# Mutating a minibinder against a Vibrio response regulator

The target is a response regulator from Vibrio, possibly one domain of it: MNKVIRINPHMFNLLIEKGMDGFSVIDARDTLLNSDVTFPSKDDARKYIYKQLLSFEEKGWLSVVGTHRAKRYHQTSEFKALTVEPRVARKSKVNVDPIAIQIADTSLTALEQEKKQYEGELAITLGEIEEYQSLLTRFPHSRQKMQPLFSAARERSAKLLGKINALTNWMKVAQGKV

The starting minibinder is: GAEARRRRSIRQLRAYYRLALELDNPALMTDAAFDRLFPDVGNDDDTMPLFEELYRLFRRLRREFRAWRRARQ

Backbone model:
Amino acid sequence: MNKVIRINPHMFNLLIEKGMDGFSVIDARDTLLNSDVTFPSKDDARKYIYKQLLSFEEKGWLSVVGTHRAKRYHQTSEFKALTVEPRVARKSKVNVDPIAIQIADTSLTALEQEKKQYEGELAITLGEIEEYQSLLTRFPHSRQKMQPLFSAARERSAKLLGKINALTNWMKVAQGKV
Amino acid sequence: GAEARRRRSIRQLRAYYRLALELDNPALMTDAAFDRLFPDVGNDDDTMPLFEELYRLFRRLRREFRAWRRARQ
């Protein structure tokens, strides 16, 4: 008896329920957008489904023919031999709920969300720093004008790193891992 | 040009990876973090090849990050 493999529910819909084979990223995006899935834009949906397609390609479950707009994805014999189920959404109601445990879980979730926000801001700031470094290399005569922008971006990154470190340490202490 | 953008983006991703190692923070190696780092890549046919290259590199770096963390335990 083969082991059941749990896959992304949207990929299950595309590949199993709709039986798509020999399709483009645009075909997959449009099929995804015609279902009950909501995305902020077509671009966001395209990037989402492309990540799933790349993941399946790396696992050997999809093969790719062509480049750019001619790129087509095909189900492999390896994938067709699998027994697959859709991965179930995990967010469910918490029923075991001592007030102290619930309060602690809520606070830790809030700290994790705040940390993720700072990490996102840090990623943006690092991209800005790298672009300023590139510009300084390409236009060295502009260094005097550009240096304050570069310095400010580096200062912001240092502050964000400090906030991330503090939240990380606090959560480690709260979880008894210190 | 396009090649210059490619080289800058690869440098940014590798610098970002070094930061993730310094912070020892797996949340920096998530798909959401990748999206925040490269919000303008993969939004049209001209940048889709770059998106593919960067995301493939990111996934490789994520595997290396996880191996590095395991080796330290």

All structures and binding changes here are computed predictions, not measurements.

## Y16Q

Here Y16Q is examined. Predicted binding to the target is diminished by it. The binder's Y16, in helix 1, rests on target A123, whereas glutamine lies against I124. The binder shifts, gaining some contacts but losing the salt bridge from its D45 to target R69. The starting design remains the running best.

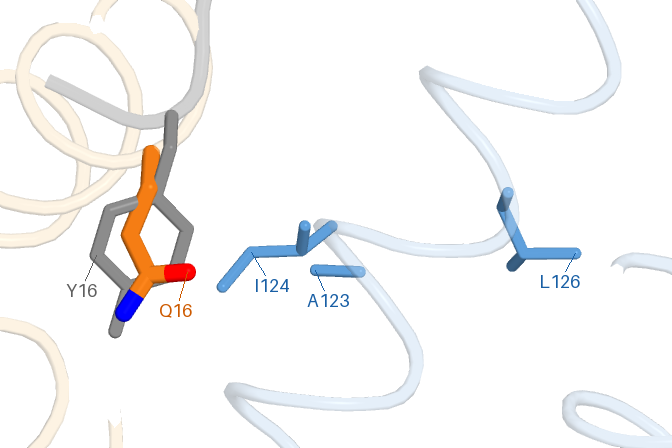
Y16Q near target A123, I124 and L126, with the old side chain gray, the new one orange and target residues blue. The close-ups each come from a single predicted structure, whose polar contacts are dashed; the text counts only contacts that most of the models share.

## N43Y

Binding with N43Y is predicted to worsen sharply. The binder's loop residue N43 touches target D43 and hydrogen-bonds to target K47. With tyrosine, no reliable pose emerges. The ring may be too bulky to reproduce that short polar link, and the asparagine stays.

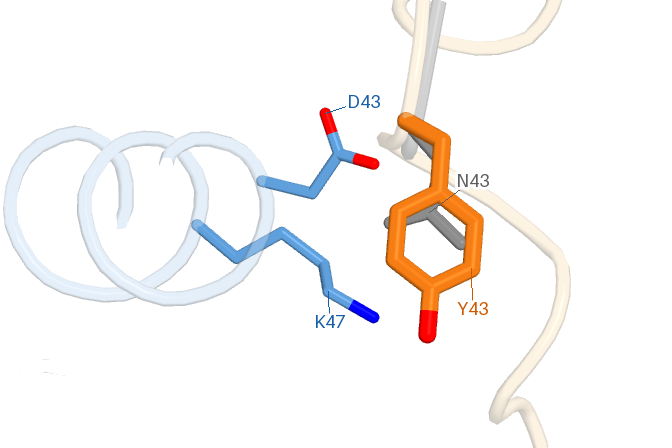
N43Y laid onto the earlier pose, beside target D43 and K47.

## D31E

Scoring D31E suggests poorer binding to the target. In helix 2, the binder's D31 only grazes target K51, while the longer glutamate forms a salt bridge with it. However, binder L19 loses target L126, and binder R59 stops packing against target E58. These losses may outweigh the new charge pair. The mutation is dropped.

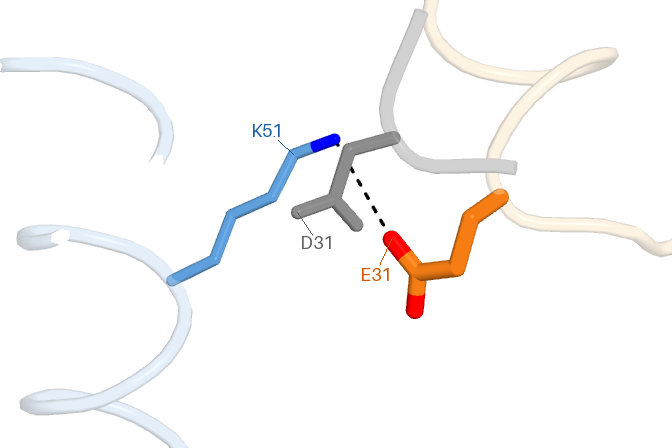
D31E beside target K51.

## N25D, L37V and E52D

Here N25D, L37V and E52D are examined together. They diminish predicted binding and leave no dependable pose. Beforehand, the binder's loop residue N25 hydrogen-bonds to target E119, and L37 in helix 2 brushes target A123. E52, in helix 3, packs against and hydrogen-bonds to target Y50 and pairs with K71. A shorter aspartate might not reach these partners, but this trial cannot separate the mutations. None is kept.

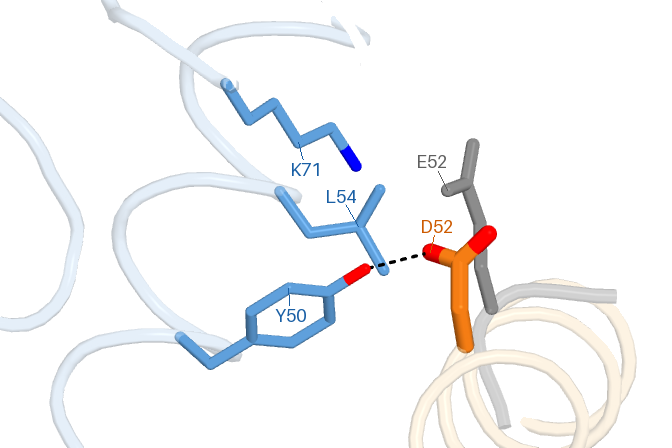
E52D with target Y50, L54 and K71.

## D40N

Binding with D40N is predicted to improve. Neither residue at this binder loop position keeps a steady hold on the target, so contacts do not explain the gain. Removing a negative charge might help the acidic loop settle. This variant becomes the running best.

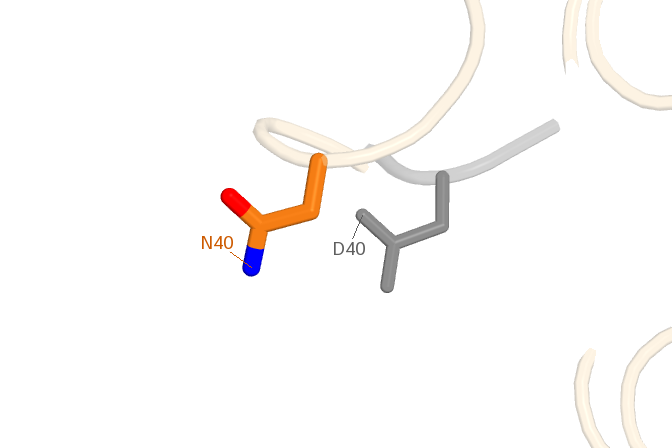
D40N, with no target residue close enough to draw.

## Y16L

Scoring Y16L suggests much poorer binding to the target. In the running best, the binder's Y16 only skims target L126. Leucine packs against I124, as glutamine did, and the pose again moves, with binder Y55 losing target Y50. The cost may lie in that repositioning more than in any contact the tyrosine makes. The running best is unchanged.

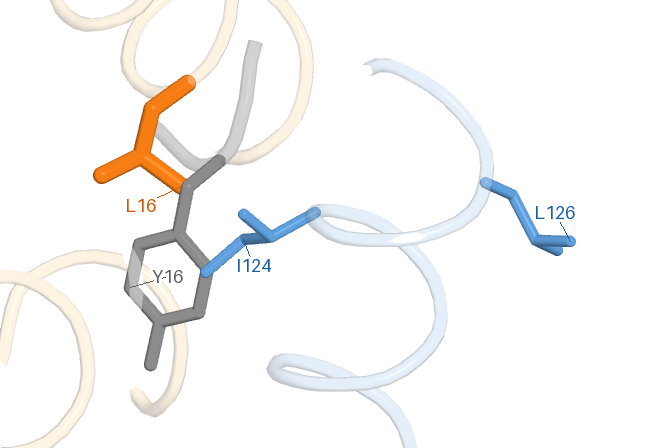
Y16L near target I124 and L126.

## N25D

Here N25D is examined alone. Predicted binding is greatly diminished, and no convincing pose is found. The binder's N25 has no stable contact in the running best, so no lost bond accounts for this. It does lie near target E119, which could repel an aspartate. That would also fit the earlier triple mutant containing N25D. The asparagine is retained.

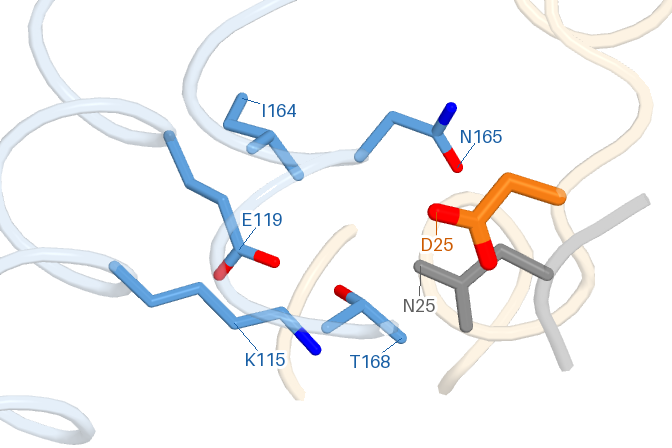
N25D near target K115, E119, I164, N165 and T168.

## Y55I

Binding with Y55I is predicted to worsen greatly. The binder's Y55, in helix 3, lies across target Y50, K51 and L54. Isoleucine touches the same residues, but the pose shifts and binder R59 loses both its packing and its salt bridge with target E58. A broad ring probably fills this surface better than a short, branched side chain. The tyrosine stays.

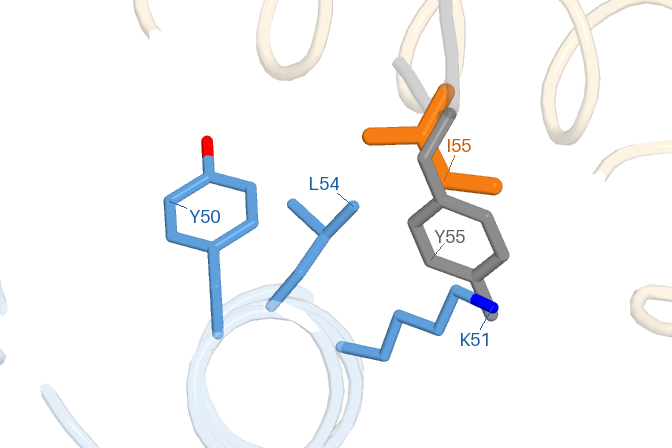
Y55I against target Y50, K51 and L54.

## L23G, L37I and F51M

Scoring L23G, L37I and F51M together suggests far poorer binding. Glycine removes binder L23's packing against target L161, and isoleucine gives up L37's faint touch on A123. In helix 3, binder F51 rests on target K47, whereas methionine rests on Y50. The binder moves, its Y55 loses target Y50, and its R56 loses Y50 and L54. Reduced hydrophobic packing is a plausible cause, though no single mutation can be blamed. The set is discarded.

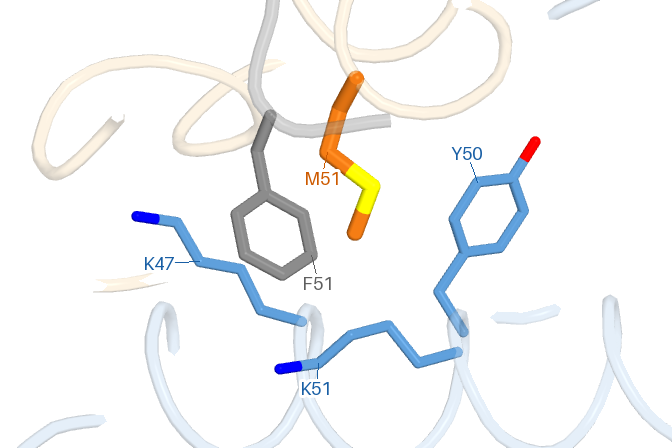
F51M with target K47, Y50 and K51.

## Q12F

Here Q12F is examined. Predicted binding is diminished by it. The binder's Q12, in helix 1, lightly touches target A123, I124, G127 and E130. Phenylalanine packs onto G127 and the pose shifts. A glycine can offer a flat spot for a ring, but seating one here may displace the binder. The mutation is not carried forward.

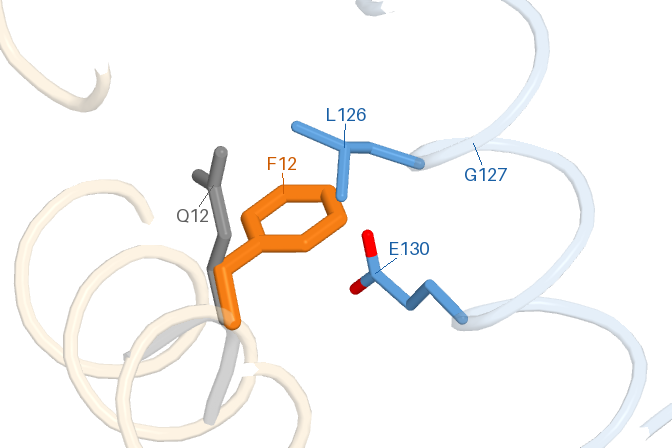
Q12F near target L126, G127 and E130, with the old binder laid onto the new pose.

## L28E

Binding with L28E is predicted to worsen. The binder's loop residue L28 just reaches target E119, while glutamate finds no lasting partner and the pose changes. As with N25D, added negative charge near E119 may be unfavorable. The leucine stays.

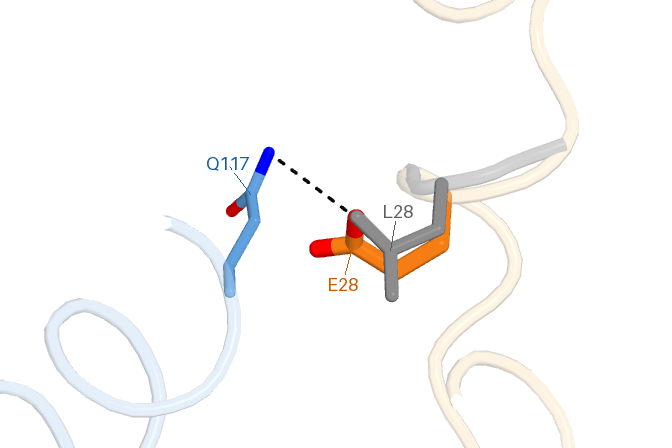
L28E near target Q117, with the old binder laid onto the new pose.

## Y16L, T30S and M48W

Scoring Y16L, T30S and M48W together suggests better binding to the target. The binder's L16 makes no steady contact, nor does loop position 30 before or after. In helix 3, M48 packs against target R46 and K47, and tryptophan keeps both while adding Y50. Its large ring suits an aromatic neighbor and the long stems of basic side chains. M48W is thus a plausible source of the gain, though it is not tested alone. Y16L, costly by itself, is tolerated in this company. All three join D40N in the running best.

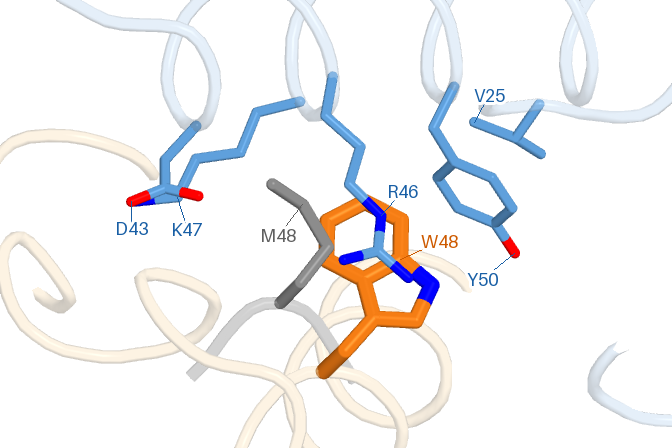
M48W among target V25, D43, R46, K47 and Y50.

## E64R

Here E64R is examined. Predicted binding is essentially unaffected by it. Neither side chain at this helix 3 position engages the target steadily. Binder D45 loses its salt bridge to target R69, with no evident net cost. The running best keeps E64.

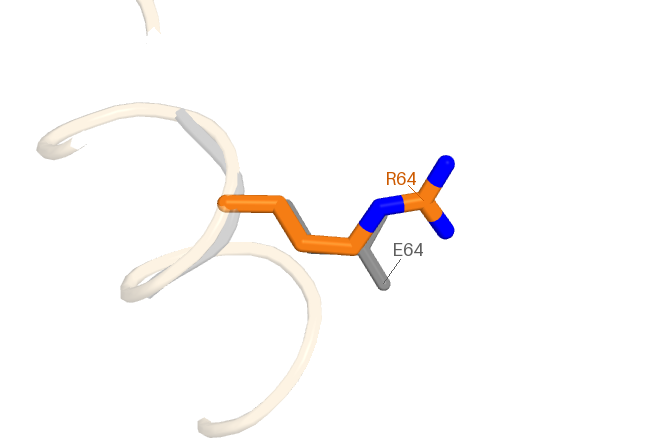
E64R, with the old binder laid onto the new pose and no target residue close enough to draw.

## A27Y, N43Y and W48D

Binding with A27Y, N43Y and W48D is predicted to worsen. The binder's loop residue A27 has no steady contact, while Y27 packs against target Q117, G120 and E121 and hydrogen-bonds to E121. Binder Y43 touches target D43 but lacks asparagine's bond to K47. Binder D48 forms a salt bridge with target R46 and still touches Y50, but gives up tryptophan's packing on R46 and K47.

The pose shifts, binder D45 loses target R46, and binder Y55 and R56 lose contacts with target Y50. The new contacts apparently cannot offset these losses, though each mutation's share is unknown. None is adopted.

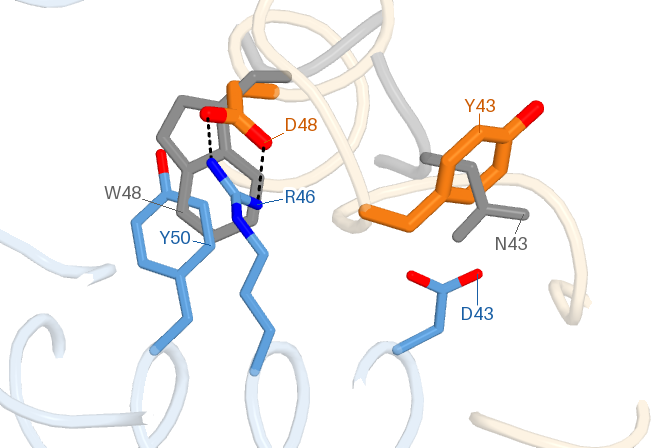
W48D and N43Y with target D43, R46 and Y50, the old binder laid onto the new pose.

## D35Q, R36L and E52I

Scoring D35Q, R36L and E52I together suggests much poorer binding. In helix 2, binder D35 pairs with target K51, whereas glutamine merely grazes K47. Leucine loses binder R36's light contacts with target Q117, E121 and I124. Binder I52 still packs against target Y50 but cannot replace E52's salt bridge to K71. Losing both lysine pairings is a likely cause, although neither is isolated. The running best stands.

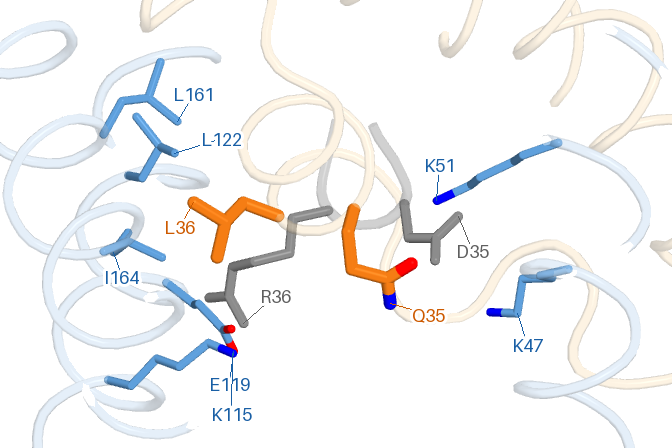
R36L and D35Q with target K47, K51, K115, E119, L122, L161 and I164.

## L19A

Here L19A is examined. Predicted binding is about unchanged. The binder's L19, in helix 1, packs against target L122, L126 and L161 in the starting design, but has no steady contact in the running best. Alanine just brushes A123, so there seems to be little to lose or gain. The leucine is kept.

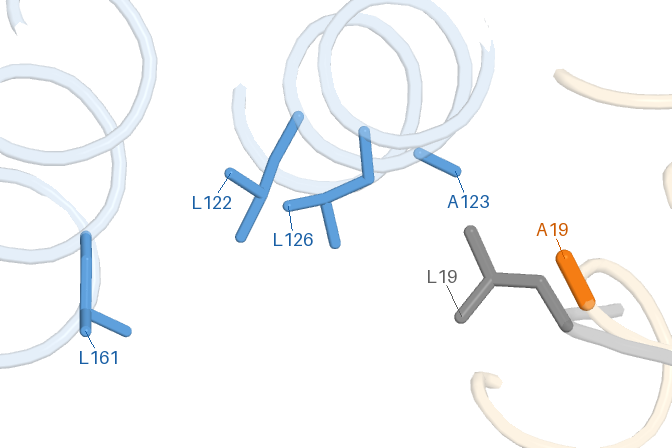
L19A near target L122, A123, L126 and L161.

## The final design

The best design overall carries Y16L, T30S, D40N and M48W. It has a confidently modelled interface and is predicted to bind far better than the start: GAEARRRRSIRQLRALYRLALELDNPALMSDAAFDRLFPNVGNDDDTWPLFEELYRLFRRLRREFRAWRRARQ

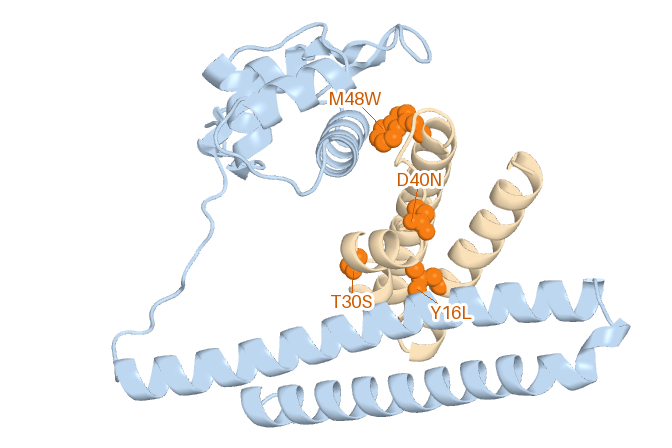
The final complex, with the target pale blue, the binder pale orange and side chains that differ from the start as orange spheres.

## What this target wants

The predictions favor a binder whose helix 3 covers the target surface from R46 to E58. Aromatic side chains suit the center: binder W48 on target R46, K47 and Y50, binder F51 on K47 and Y50, and binder Y55 on Y50, K51 and L54. Of these, only position 55 is tested alone, and it prefers tyrosine to isoleucine.

Around that center, the modelled interface matches charges. Binder D35 pairs with target K51, D45 with R46 and R69, and E52 with K71, while binder R59 and R63 pair with target E58. Binder R56 hydrogen-bonds to target Y50 and packs against L54. Target K47 bonds to the binder's N43 and V41 backbone, and a compact polar residue appears to suit position 43. Asparagine is favored over aspartate at binder position 40, despite making no steady contact.

The predictions argue against acids at binder positions 25 and 28, near target E119, against a ring at 12 or 43, and against changing Y16 to glutamine or leucine on its own. Binder positions 19 and 64 tolerate the substitutions tried. New contacts bring no predicted benefit in the variants whose pose shifts, so the predictions favor extending the packing around target Y50 while keeping the binder seated as it is.